Side-chain edits in a nanobody against a bacterial DUF4258 protein

A histidine on a helix, with a ring that offers both a flat face and hydrogen bonds, was the most distinctive residue of the binding site on this target, a bacterial DUF4258 domain-containing protein. All structures and binding effects described here were predicted by computation, and none was measured in a laboratory.

Target sequence: MAEEKLYELSEHARESRRKRPVIRMEWIEEVLKQPQLVEGDSVDAELEHRLGRIQEYDGRALRVIVKKDTTPLRIITFYFDRKMRRRL

Starting nanobody: DVQLVESGGGLVQPGGSLRLSCAASGFTFSSYSMSWFRQAPGKEREFIGAIFDSGLYTYYADSEKGRFTISRDNSKNTLYLQMNSLRPEDTAVYYCAAIEGYPGSELEPYDYWGQGTLVTVSS

The two are predicted to dock like this:
Amino acid sequence: MAEEKLYELSEHARESRRKRPVIRMEWIEEVLKQPQLVEGDSVDAELEHRLGRIQEYDGRALRVIVKKDTTPLRIITFYFDRKMRRRL
Amino acid sequence: DVQLVESGGGLVQPGGSLRLSCAASGFTFSSYSMSWFRQAPGKEREFIGAIFDSGLYTYYADSEKGRFTISRDNSKNTLYLQMNSLRPEDTAVYYCAAIEGYPGSELEPYDYWGQGTLVTVSS
Repeated sequence: MAEEKLYELSEHARESRRKRPVIRMEWIEEVLKQPQLVEGDSVDAELEHRLGRIQEYDGRALRVIVKKDTTPLRIITFYFDRKMRRRL
Repeated sequence: DVQLVESGGGLVQPGGSLRLSCAASGFTFSSYSMSWFRQAPGKEREFIGAIFDSGLYTYYADSEKGRFTISRDNSKNTLYLQMNSLRPEDTAVYYCAAIEGYPGSELEPYDYWGQGTLVTVSS
């Protein structure tokens, strides 16, 4: 039985995973499901940022950028945000 | 030693076009997202747009959509800004900037900045 997709990766996001394999998909999924902070994008109103700490990776803040109102939810990119680590 | 050097600025008449370049050295260009900003006299430095490190995603400030195009050539370590349909309001110093992270509109997160190139749009 095929899984229903709750999200999909943009072409850039797929490339980011290949270049930075330390960021696990399970962490991205956790931030999407239970973000500690949700922010709008300062440039593109169609984008939304979801942030959460990843305890198994030194508590670093993972920022996941998605396109709002997409089904499946389209992930544009993700990265560890050093400046937000203390603010979460 | 990191450098970002913008070039291609100058005087152009309204309705004209310019292509700016930003030559990068001293860091792994293909690992950085790149942005263009500009600063008009008496105004704050403002975000124009960005291109991610992969080159596969670009986004622009609403005010610039449709007139400006950002591109990059990772084999030449160069970022470009194509500006069309220029107006006197586009007169500003144009800056490129590099970030290892999300290339948003805020200035503080950017790791490296160029010195700027002046674009003057006047009759």

Residues are numbered sequentially along each chain, not by an antibody scheme. At the start, the binder's CDR2 loop surrounded that histidine, His12, with Phe52, Ser54, Leu56 and Tyr57, while its Asp53 paired with target Lys19 and Arg20. In CDR3, Tyr102 lay against the target's strands. Each mutant was made from and compared with the best design so far, called the parent, and every edit was to the binder.

Changing Phe52 to Leu gave a predicted gain in binding. The phenylalanine had rested against target His12, Ile76 and Thr77, and the leucine kept only His12 and Thr77. The contacts alone did not explain the gain, but a branched, medium-sized hydrophobic side chain may have fitted more easily than a rigid ring. This mutant became the parent.

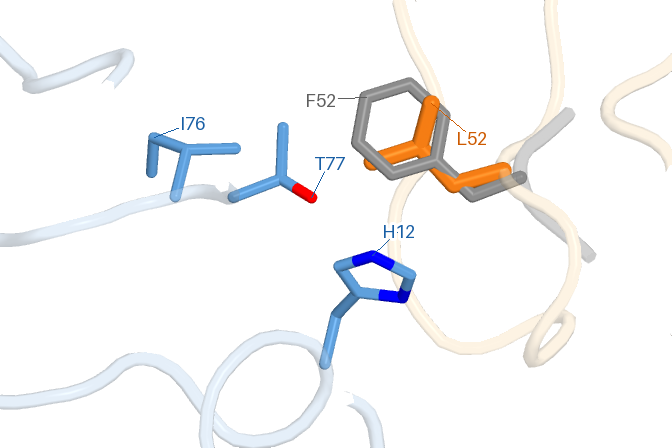
Phe52 to Leu, with the old side chain in gray, the new one in orange, and target His12, Ile76 and Thr77 in blue. Here and below, any dashes link polar atoms that lie close in one sampled model; the text counts only contacts that most of the models share.

With Leu52 to Trp, computed binding went down sharply. Leucine had sat against target His12 and Thr77, whereas the mutant could not be placed reliably on the target. The indole was probably too large for the space, and Leu52 stayed.

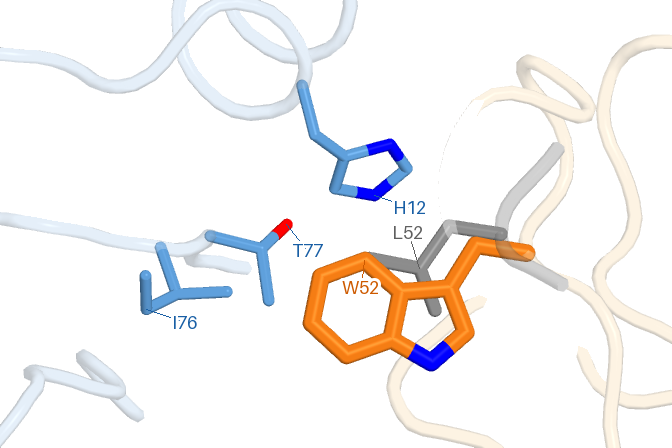
Leu52 to Trp beside target His12, Ile76 and Thr77.

Tyr59 to Phe and Tyr102 to Trp together produced a large predicted gain. Either ring at position 59 touched target Val43. Trp102 preserved the tyrosine's hydrogen bond to target Asp41 and its contacts with Asp41, His49, Ile65, Thr77 and Tyr79, while adding contact with Leu47 and a backbone hydrogen bond to Tyr79. The indole plausibly covered more of this largely hydrophobic surface while still donating a hydrogen bond, although this mutant could not separate the edits. Both were carried forward.

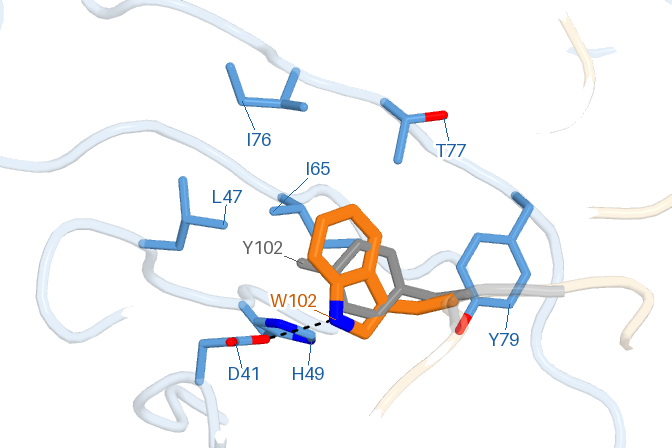
Tyr102 to Trp among target Asp41, Leu47, His49, Ile65, Ile76, Thr77 and Tyr79.

Asp53 to Glu, combined with Pro109 to Asn, left computed binding about the same. The longer acid kept the salt bridge to target Arg20 and met His12, but gave up Lys19, which also lost its backbone hydrogen bond with binder Ser30. In CDR3, position 109 made a backbone hydrogen bond to target Lys83 with either residue. The changes may have balanced out, and the parent was kept.

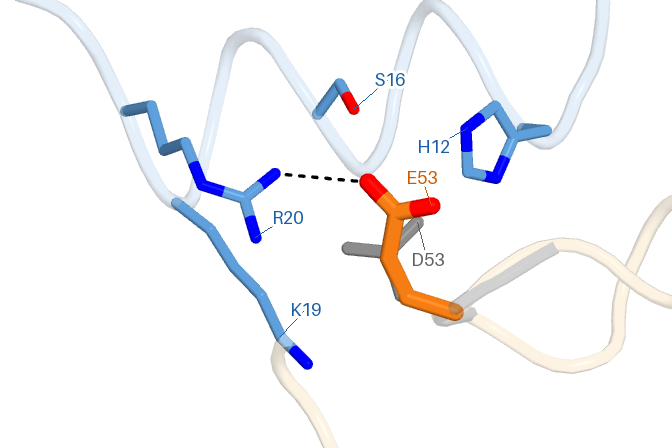
Asp53 to Glu with target His12, Ser16, Lys19 and Arg20.

Ser105 to Phe was predicted to be harmful. This CDR3 serine had made a hydrogen bond to Ser42 in a target loop, and the phenylalanine instead leaned on Ser42 and Val43. Nonpolar contact apparently did not repay the loss of a polar partner, so the serine remained.

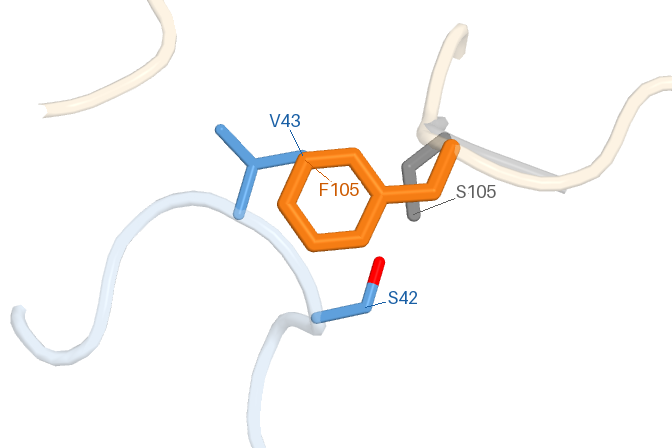
Ser105 to Phe next to target Ser42 and Val43.

The mutant carrying Asp53 to Met and Leu56 to Thr showed a large predicted loss. Methionine touched target His12 and Ser16 but, being uncharged, could not replace the salt bridges to Lys19 and Arg20. Leu56 had covered target Glu11 and His12, while the threonine touched Glu11 and hydrogen-bonded to the His12 backbone. Lost charge pairing, reduced hydrophobic cover or both could have been responsible. Neither edit was kept.

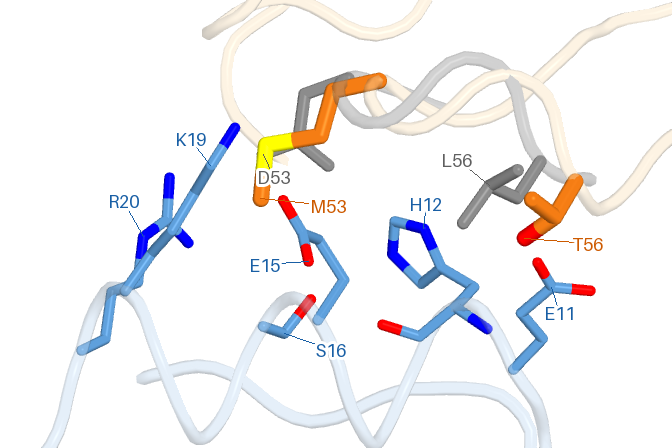
Asp53 to Met and Leu56 to Thr with target Glu11, His12, Ser16, Lys19 and Arg20.

Glu100 to Asp and Tyr110 to Phe were together predicted to be harmless, though no improvement. Glu100 had only grazed target Arg82, and neither Asp100 nor either ring at position 110 held a lasting contact. Binder Ser105 picked up a backbone hydrogen bond to target Ser42 without evident benefit. These conservative CDR3 edits probably lay too far out to matter, and the parent stood.

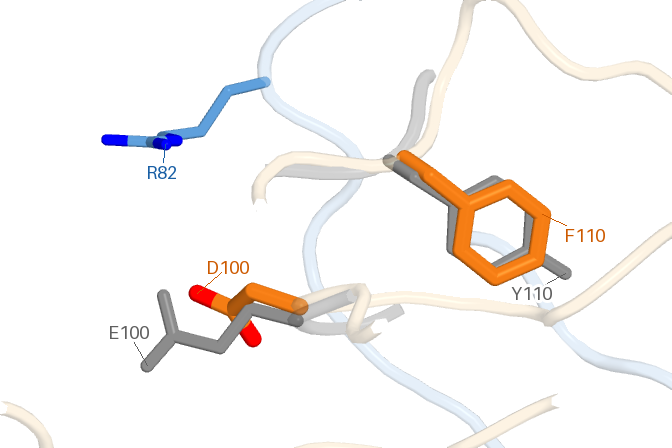
Glu100 to Asp and Tyr110 to Phe, shown with target Arg82.

Ser31 to Trp with Leu52 to Tyr was computed to be strongly unfavorable. In the parent, Ser31 of CDR1 brushed target Lys19, and Leu52 met His12 and Thr77. The mutant had no dependable bound arrangement and was set aside. Crowding at position 52 would agree with the earlier tryptophan result there, but a contribution from Trp31 could not be excluded.

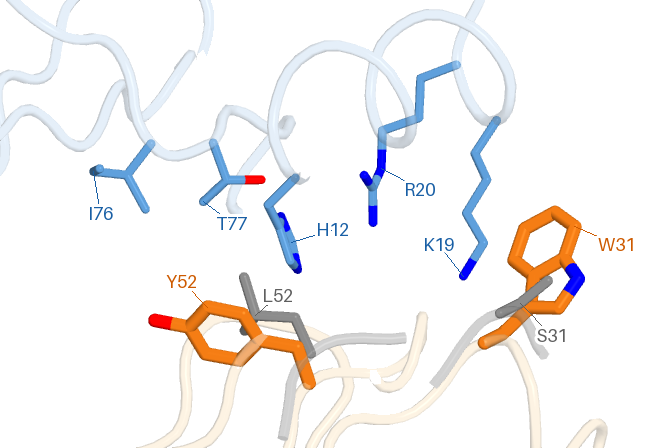
Leu52 to Tyr and Ser31 to Trp with target His12, Lys19, Arg20, Ile76 and Thr77.

Leu56 to Asp sent computed binding steeply down. The leucine had lain against target Glu11 and His12, but the mutant complex was too uncertain for its contacts to be read. A likely reason was that aspartate both removed hydrophobic surface and brought a negative charge close to Glu11. Leu56 was retained.

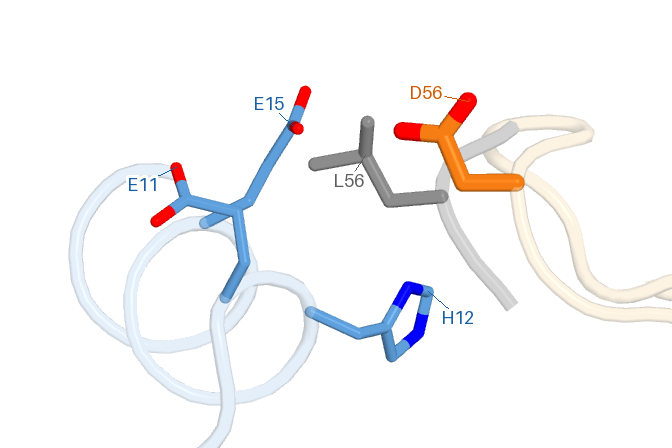
Leu56 to Asp beside target Glu11, His12 and Glu15.

Ser30 to Arg and Ser54 to Arg brought a large predicted loss. Arg30 lost the backbone hydrogen bond to target Lys19 and found no stable partner. Arg54 gave up the serine's hydrogen bond to target His12 and stretched along His12, Glu15 and Lys19, with its charge near Arg20. Binder Asp53 gained a hydrogen bond to His12 but lost its salt bridge to Lys19. Added positive charge seemed ill suited to this basic patch, though the cost of each edit was unknown, and both were dropped.

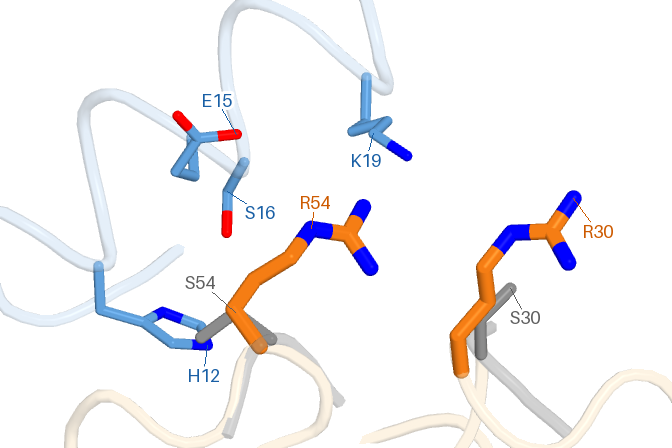
Ser54 to Arg and Ser30 to Arg with target His12, Glu15, Ser16 and Lys19.

When Asp53 to Glu was paired with Pro109 to Asp, predicted binding hardly moved. Glu53 again held target Arg20 and exchanged the Lys19 salt bridge for contact with His12. Asp109 kept the backbone hydrogen bond to target Lys83 and added a salt bridge to it. Exposed ion pairs often contribute little because water competes for both partners, which may have applied here. The parent was unchanged.

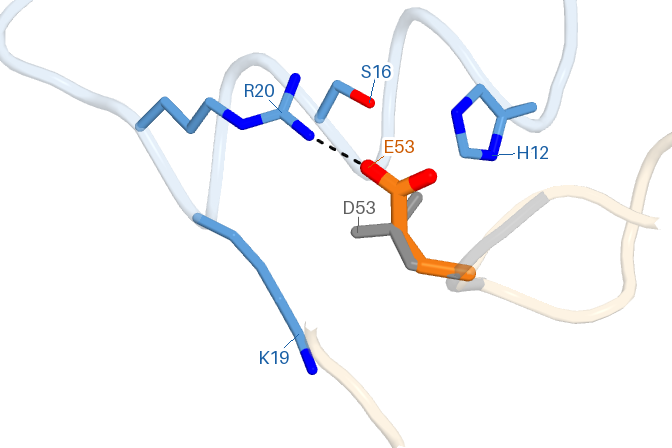
Asp53 to Glu near target His12, Ser16, Lys19 and Arg20.

For Leu52 to Thr, the result was a predicted loss. Threonine touched target His12 and hydrogen-bonded to it, but no longer reached Thr77. Other binder residues adjusted: Tyr57 and Trp102 met His12, and Ser105 gained a backbone hydrogen bond to target Ser42, while Ser54 lost its close fit against His12 and Trp102 its fit against Asp41. Threonine was probably too small and polar where the aromatic rings had been too bulky, and leucine stayed.

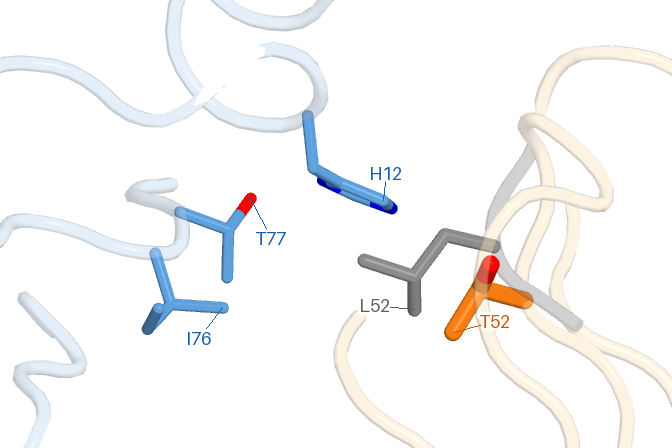
Leu52 to Thr with target His12, Ile76 and Thr77.

Ser31 to Phe was computed to be neutral. Where the serine had only skimmed target Lys19, the phenylalanine lay against it and made a backbone hydrogen bond to Arg20. These added contacts brought no clear benefit, and the edit was not adopted. Tolerance of a ring here did suggest that Tyr52 had been the greater problem in the mutant that also carried Trp31.

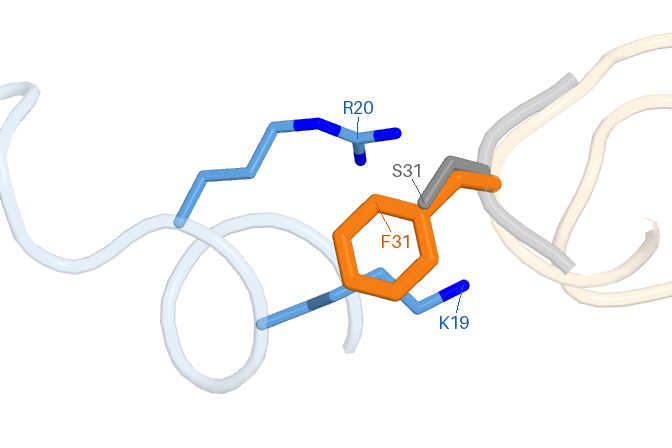
Ser31 to Phe beside target Lys19 and Arg20.

Combining Asp53 to Glu with Trp102 to Tyr was predicted to be very harmful. Glu53 made the same trade as before. Tyr102 kept the hydrogen bond to target Asp41 but lost the Leu47 contact and the backbone hydrogen bond to Tyr79, and binder Ser105 lost its hydrogen bond to target Ser42. Because Glu53 had been tolerated in other pairings, removal of the tryptophan was the likelier cause. The parent kept Asp53 and Trp102.

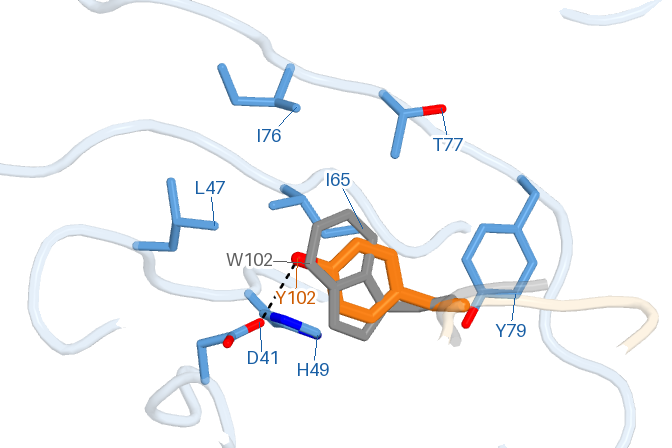
Trp102 to Tyr among target Asp41, Leu47, His49, Ile65, Ile76, Thr77 and Tyr79.

With Ser31 to Asp and Phe59 to Tyr, computed binding went up. Asp31 turned a glancing contact with target Lys19 into a salt bridge, while position 59, restored to its starting residue, still rested on target Val43. A further acid beside the basic patch was a plausible explanation, although neither edit was tested alone. This mutant became the parent.

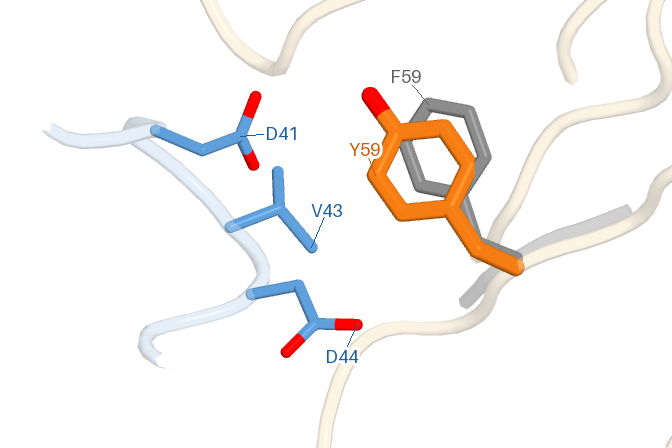
Phe59 to Tyr next to target Asp41, Val43 and Asp44.

Tyr57 to Ser caused a large predicted loss. The tyrosine had lain against target Ile76, whereas the serine made only faint contact with His12, and binder Leu52 lost touch with target Thr77. The ring may therefore have both covered a hydrophobic residue and braced CDR2. Tyr57 was kept.

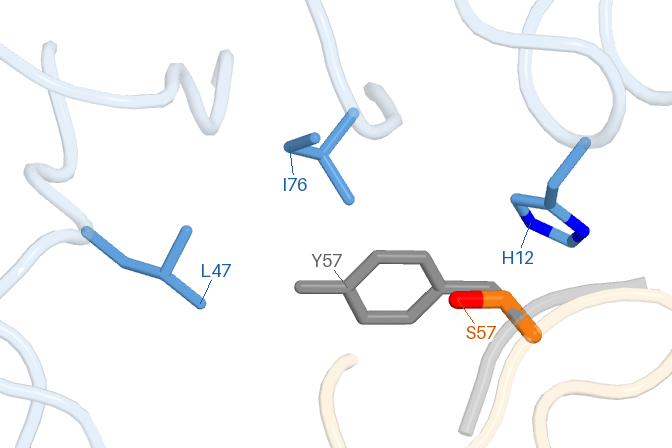
Tyr57 to Ser with target His12, Leu47 and Ile76.

Ser30 to Gly and Ser105 to Asn made no appreciable difference to computed binding. Glycine preserved the backbone hydrogen bond to target Lys19, which needed no side chain. Asparagine maintained the hydrogen bond to target Ser42 and also touched Val43. Each replacement apparently did the job of the original serine, and the parent stayed.

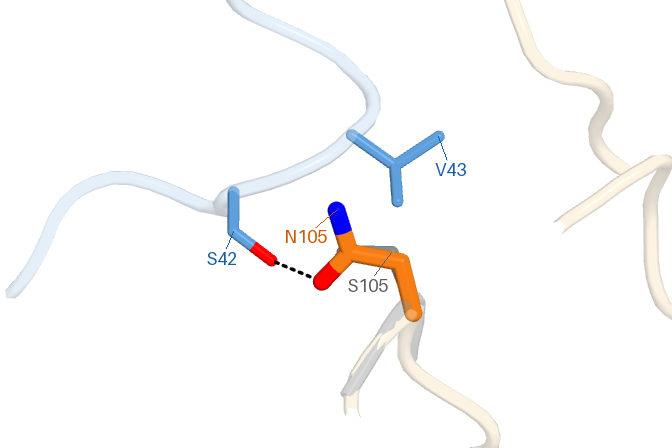
Ser105 to Asn beside target Ser42 and Val43.

The best design overall was thus the mutant that introduced Asp31 and restored Tyr59. It differed from the start by Ser31 to Asp, Phe52 to Leu and Tyr102 to Trp, and it showed a large predicted gain over the start, with a confidently modelled interface.

Final nanobody: DVQLVESGGGLVQPGGSLRLSCAASGFTFSDYSMSWFRQAPGKEREFIGAILDSGLYTYYADSEKGRFTISRDNSKNTLYLQMNSLRPEDTAVYYCAAIEGWPGSELEPYDYWGQGTLVTVSS

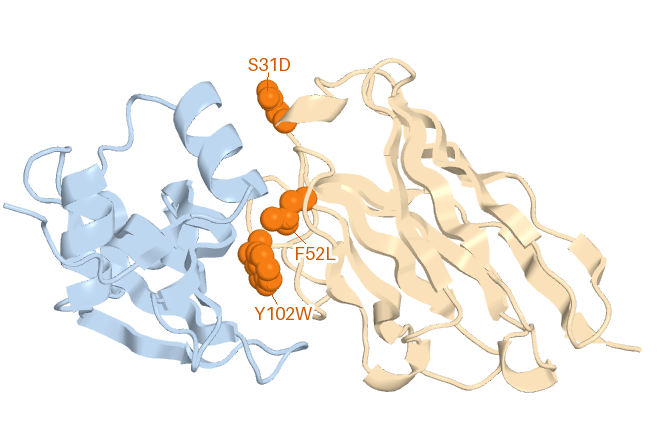
The whole final complex, with the target in pale blue, the binder in pale orange and the side chains that differ from the start as orange spheres.

Taken together, the predictions favored a binder that covered both the target's strands and the area around His12. On the strands they preferred tryptophan to tyrosine at binder position 102, where the broad ring reached target Leu47 and still hydrogen-bonded to Asp41. Around His12 they favored a medium-sized hydrophobic residue at binder position 52 and leucine at 56, with Ser54 supplying a hydrogen bond and the Tyr57 ring covering target Ile76. Acids at binder positions 31 and 53 appeared to suit target Lys19 and Arg20. At the target loop, the preferred designs offered Ser42 a small hydrogen-bonding side chain at position 105 and set the binder's aromatic residues 47 and 59 against Val43.

The predictions argued against aromatic rings or threonine at position 52, an acid at 56, a small side chain at 57 and phenylalanine at 105. On the weaker evidence of paired edits, they also disfavored removing the charge at 53 or bringing arginines toward the basic patch. The edits tried at positions 100, 109 and 110 appeared to matter little.